The target is a bacterial acetyltransferase of the GNAT family, enzymes that transfer acetyl groups from acetyl-CoA to their substrates. The site is a mostly helical patch of its surface, and the binder is a nanobody.

Target sequence: MEIWEKKGDYLDPKRSNEIERAYIAKLEIEMKNGNCIAWVIEDKESVVASGAVTFISLVPNPSDLSSKVAYLHSMYTEKSYRNKKCAQQIIQKAIGLCASQGVKRIMLNASDAGQPVYQKIGFRSAPDTMRLFIAQV

Starting nanobody: QVKLEESGGGLVQAGGSLRLSCAASGRTDDIILLGWFRQTPGKERELVAAILTDDGDTHYADSVKGRFTISRDNAKSTVYLQMNSLKPEDTAVYYCAALRFGPVRYYWGPGTQVTVSS

Structures and outcomes here are all computed, so each verdict comes from a prediction rather than an assay. Residues are numbered sequentially along each chain, with no antibody scheme. Each variant is compared with the parent sequence, the best design up to that point.

## Variant 1: I32Y

I32Y, in CDR1, is expected to hurt badly. The binder's Ile32 rests against Gln92 and Ile95 on a target helix, whereas with tyrosine the nanobody cannot be placed reliably. The ring may be too large for this spot, though there are no trustworthy new contacts to confirm that.

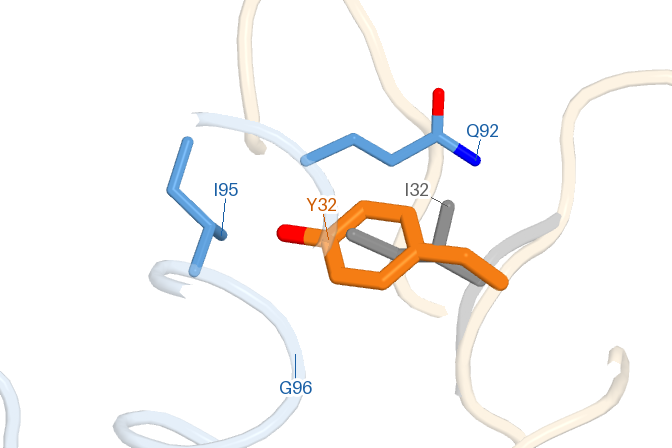
I32Y laid onto the parent's pose, with the old side chain in gray, the new one in orange and target Gln92, Ile95 and Gly96 in blue. Dashes in these pictures mark polar contacts in a single prediction; the text follows the consensus of the predictions, so the two can differ.

## Variant 2: I32V

Shortening the same side chain with I32V is expected to hurt. Valine still touches the target's Gln92 but no longer reaches Ile95. It keeps isoleucine's branched, nonpolar character with one carbon less, so the loss probably comes down to reach.

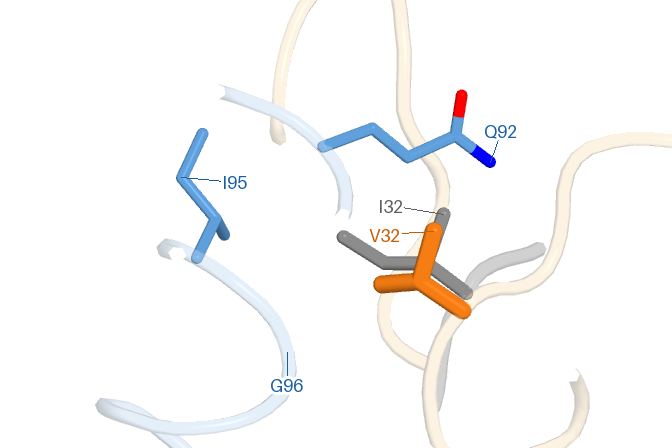
I32V beside target Gln92, Ile95 and Gly96.

## Variant 3: I32V+L33R+L52I

Together, I32V+L33R+L52I are expected to hurt a great deal, and no dependable complex emerges. In the parent, Leu33 lies against the target's Ala99 and Ser100, and Leu52 of CDR2 against Gly96 and Ser100. A long, charged arginine may suit these small residues poorly, but its effect cannot be separated from the others.

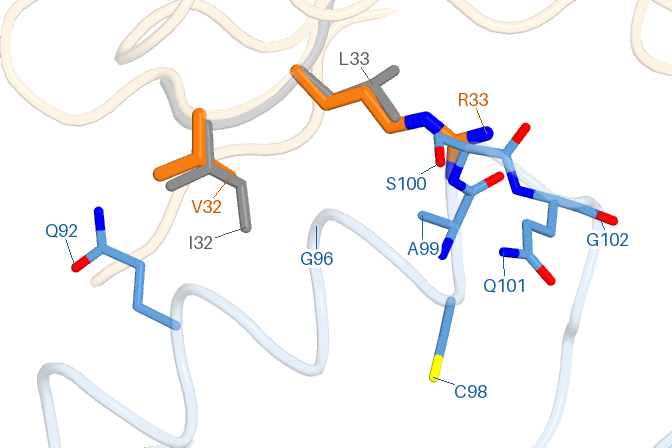
L33R and I32V laid onto the parent's pose, near target Gln92, Gly96, Ala99 and Ser100.

## Variant 4: G102L

G102L, in CDR3, is expected to help. Glycine has no side chain and only grazes the target's Lys120 and Ile121, while leucine settles against both. The likely benefit is added nonpolar contact with the isoleucine and the hydrocarbon stem of the lysine. This variant becomes the parent sequence.

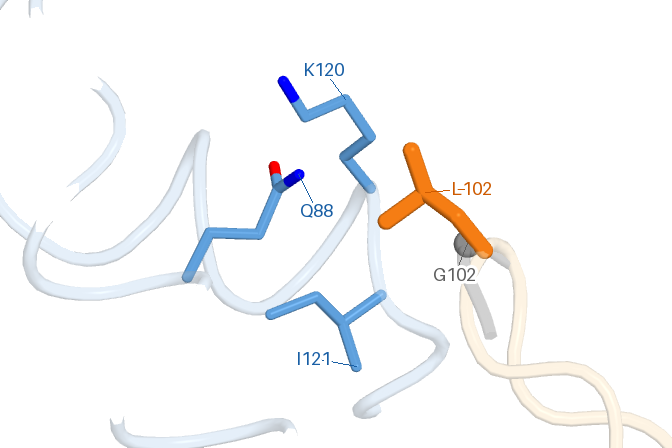
G102L with the earlier binder laid onto the new pose, near target Gln88, Lys120 and Ile121.

## Variant 5: D30N+D57E+R100T

The combination D30N+D57E+R100T, one mutation in each CDR, is expected to help. None of these positions holds a lasting contact with the target before or after, and a backbone hydrogen bond between binder Val104 and target Ile121 disappears. The contacts do not explain the gain. All three mutations join G102L in the parent sequence.

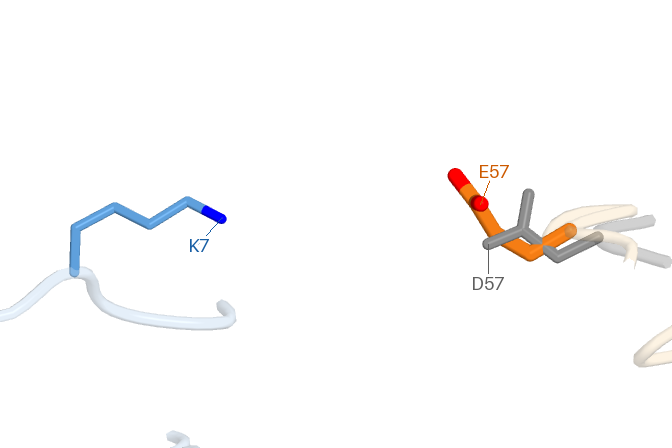
D57E shown with target Lys7.

## Variant 6: D29F+L33A+T100G

D29F+L33A+T100G is expected to hurt substantially. Binder positions 29 and 100 stay clear of the target, but alanine at 33 gives up leucine's contacts with target Ala99 and Ser100. That is the most visible explanation, although the other mutations could alter the loops. The backbone hydrogen bond from binder Val104 to target Ile121 returns without rescuing the design.

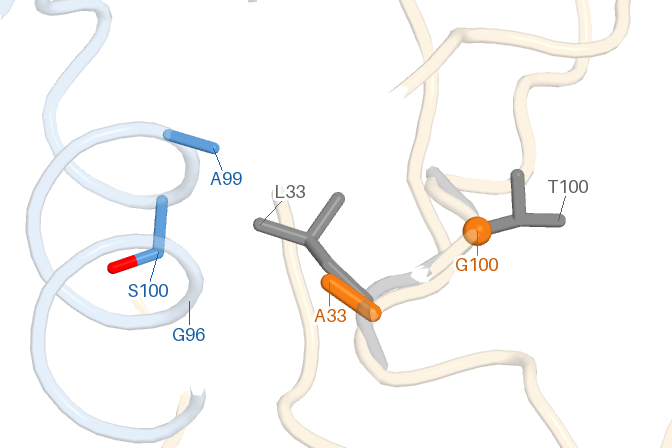
L33A and T100G with target Gly96, Ala99 and Ser100.

## Variant 7: I32H

Bringing in histidine with I32H is expected to hurt. His32 hydrogen bonds to the side chain and backbone of target Gln92, but loses Ile95. Nearby, binder Asp55 gains a salt bridge to target Lys93, while Asp54 stops packing against that lysine. The new polar contacts apparently do not repay the lost packing.

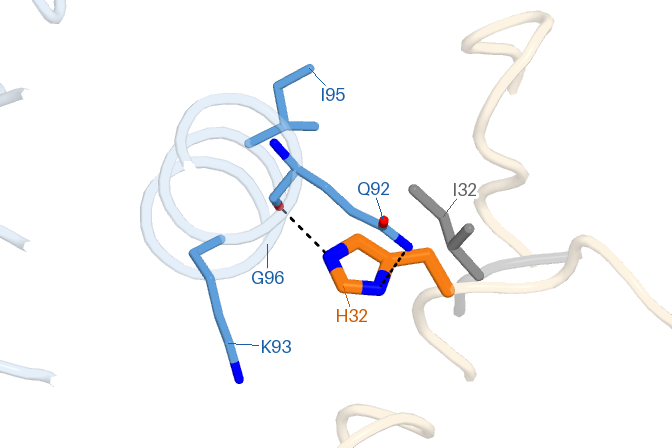
I32H among target Gln92, Lys93, Ile95 and Gly96.

## Variant 8: L52P+D54T+F101D

L52P+D54T+F101D is expected to hurt severely, leaving the binding geometry uncertain. In the parent, Leu52 covers target Gly96, Asp54 forms a salt bridge with Lys93, and Phe101 nestles among Gln88, Gln92, Ile95 and Ile121. Proline constrains the backbone, threonine removes a charge, and aspartate puts a charge where the ring meets nonpolar side chains. Any of these could contribute.

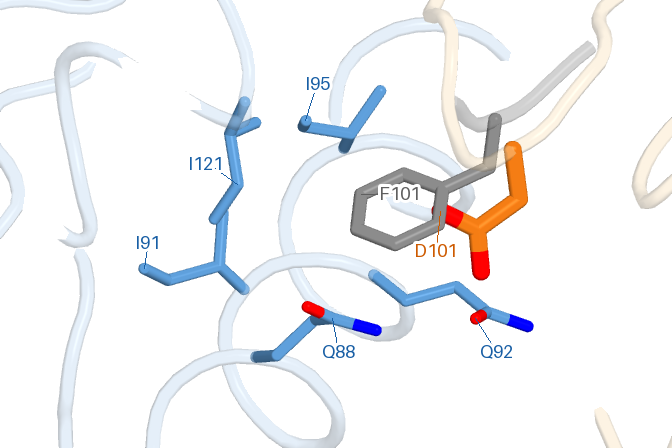
F101D laid onto the parent's pose, near target Gln88, Ile91, Gln92, Ile95 and Ile121.

## Variant 9: I32T+L99W+F101Y

The mutations I32T+L99W+F101Y are expected to hurt greatly, and the nanobody's position is again unresolved. All three sit around target Ile95, which the parent's Ile32 and Phe101 contact directly and its Leu99 only brushes. Adding two hydroxyl groups and a bulky tryptophan may disrupt this nonpolar cluster, but no single mutation can be blamed.

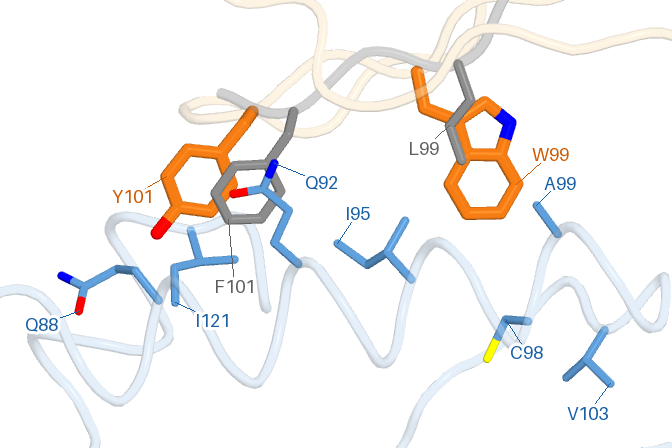
F101Y and L99W near target Gln88, Gln92, Ile95, Ala99 and Ile121.

## Variant 10: L52Y

On its own, L52Y is expected to hurt considerably. Tyrosine keeps the contact with target Gly96 and adds hydrogen bonds to the backbone of Gly96 and Leu97. However, binder Ala50 loses its packing against target Ser100, as does Asp54 against Lys93. The larger ring plausibly wedges its CDR2 neighbors away from the helix.

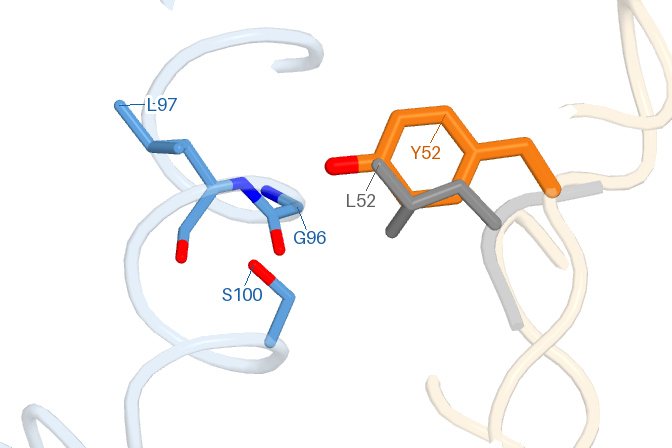
L52Y beside target Gly96, Leu97 and Ser100.

## Variant 11: H59L

H59L, also in CDR2, is expected to hurt sharply. Leucine touches target Ser100 just as histidine does, yet binder Leu33 and Ala50 both lose contact with that serine. Histidine's flat, polar ring may allow this group to fit around Ser100 in a way that branched leucine does not.

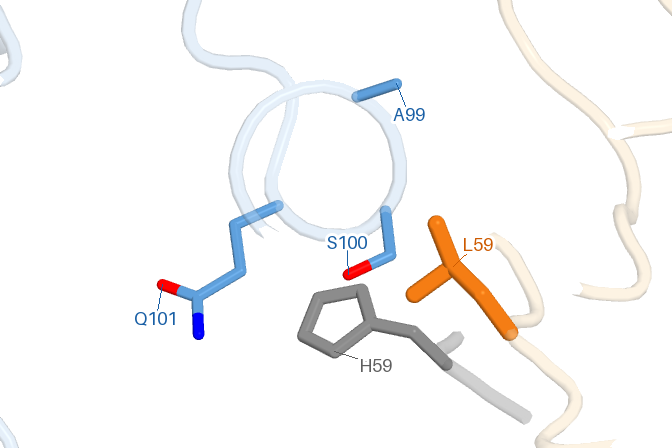
H59L next to target Ala99, Ser100 and Gln101.

## Variant 12: A50L+L102S+V104I

Combining A50L+L102S+V104I is expected to hurt a lot. Leu50 reaches target Ala99 as well as Ser100, while binder Leu33 loses both, which suggests crowding. Ser102 gives up leucine's contacts with target Gln88, Lys120 and Ile121, and Ile104 touches Ile95 as valine does. Either loss of packing could matter, and a new salt bridge from binder Asp55 to target Lys93 does not compensate.

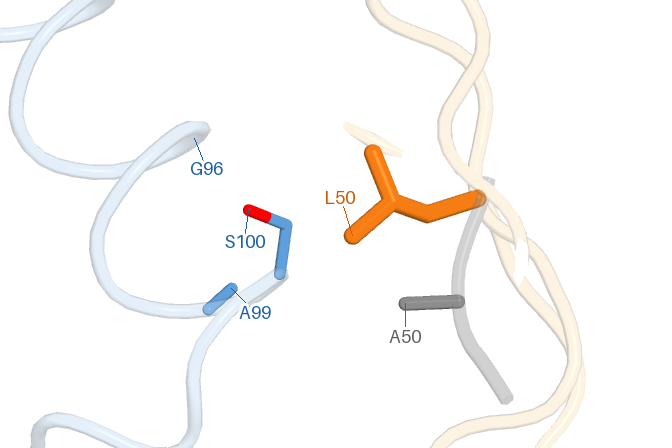
A50L facing target Gly96, Ala99 and Ser100.

## Variant 13: L52I+D54R+L99F

L52I+D54R+L99F is expected to hurt markedly. Arg54 replaces the salt bridge to target Lys93 with two neighboring positive charges, and Ile52 only skims Gly96 and Ser100. Phe99 makes fuller contact with target Ile95 and Ala99, but binder Ile32 loses its hold on Ile95. Charge repulsion is a reasonable suspect, although the packing changes come with it.

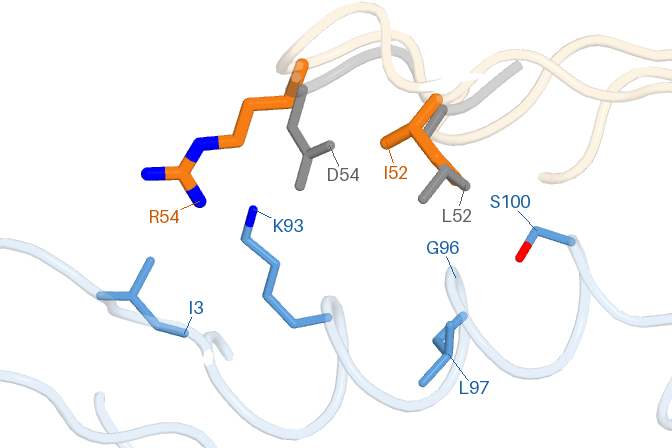
D54R and L52I near target Lys93, Gly96, Leu97 and Ser100.

## Variant 14: F101Q

The single mutation F101Q is expected to hurt badly. Glutamine touches and hydrogen bonds to target Gln92, but loses the ring's contacts with Gln88, Ile95 and Ile121. Binder Asp55 again pairs with target Lys93. A broad nonpolar ring seems to span this part of the site in a way a slim polar side chain cannot.

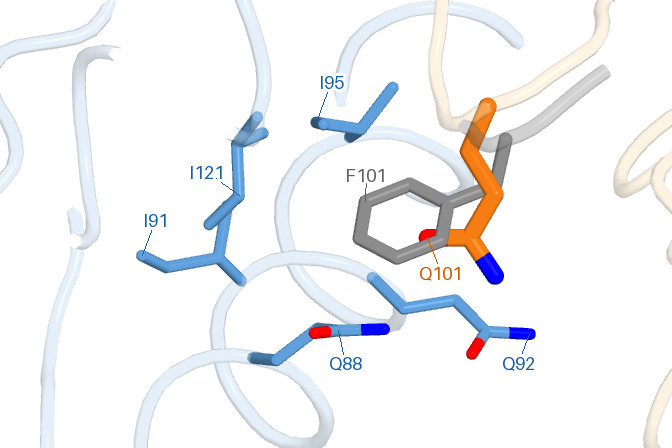
F101Q among target Gln88, Ile91, Gln92, Ile95 and Ile121.

## Variant 15: I32S

With I32S, the change is expected to hurt. Serine hydrogen bonds to target Gln92 but loses isoleucine's packing against Gln92 and Ile95. As with valine and histidine at this position, a poorer prediction accompanies the loss of Ile95.

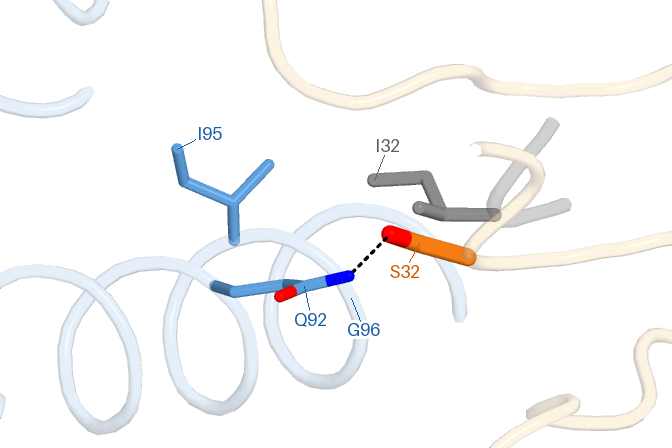
I32S beside target Gln92, Ile95 and Gly96.

## The resulting design

The best design is variant 5, carrying D30N+D57E+R100T+G102L. Together, these mutations are expected to help greatly relative to the starting nanobody, and the interface is predicted with confidence.

Final sequence: QVKLEESGGGLVQAGGSLRLSCAASGRTDNIILLGWFRQTPGKERELVAAILTDDGETHYADSVKGRFTISRDNAKSTVYLQMNSLKPEDTAVYYCAALTFLPVRYYWGPGTQVTVSS

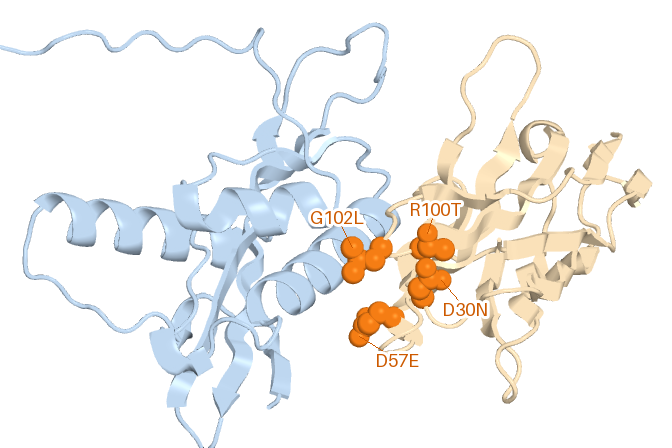
The final complex, with the target in pale blue, the binder in pale orange and the side chains that differ from the start as orange spheres.

## What this target wants

The predictions favor well-fitted nonpolar side chains around the target's Ile95 and Ile121. On the binder, that means isoleucine at 32, a phenylalanine ring at 101 and leucine at 102, with Val104 alongside. Leu102 is the only gain traced to a single mutation; Asn30, Glu57 and Thr100 are favored as a set, for reasons the contacts leave open.

Along the target's small Gly96, Ala99 and Ser100, the favored arrangement is binder Leu33, Leu52 and His59 around a compact Ala50, with a negative Asp54 facing target Lys93. Single mutations support keeping Leu52 and His59, while the case for 33, 50 and 54 rests on combined changes.

The predictions argue against tyrosine at 32 or 52, shorter or polar replacements at 32 and 101, and probably a positive charge at 54. At this site, an added hydrogen bond or salt bridge is not expected to help when it comes at the cost of existing packing.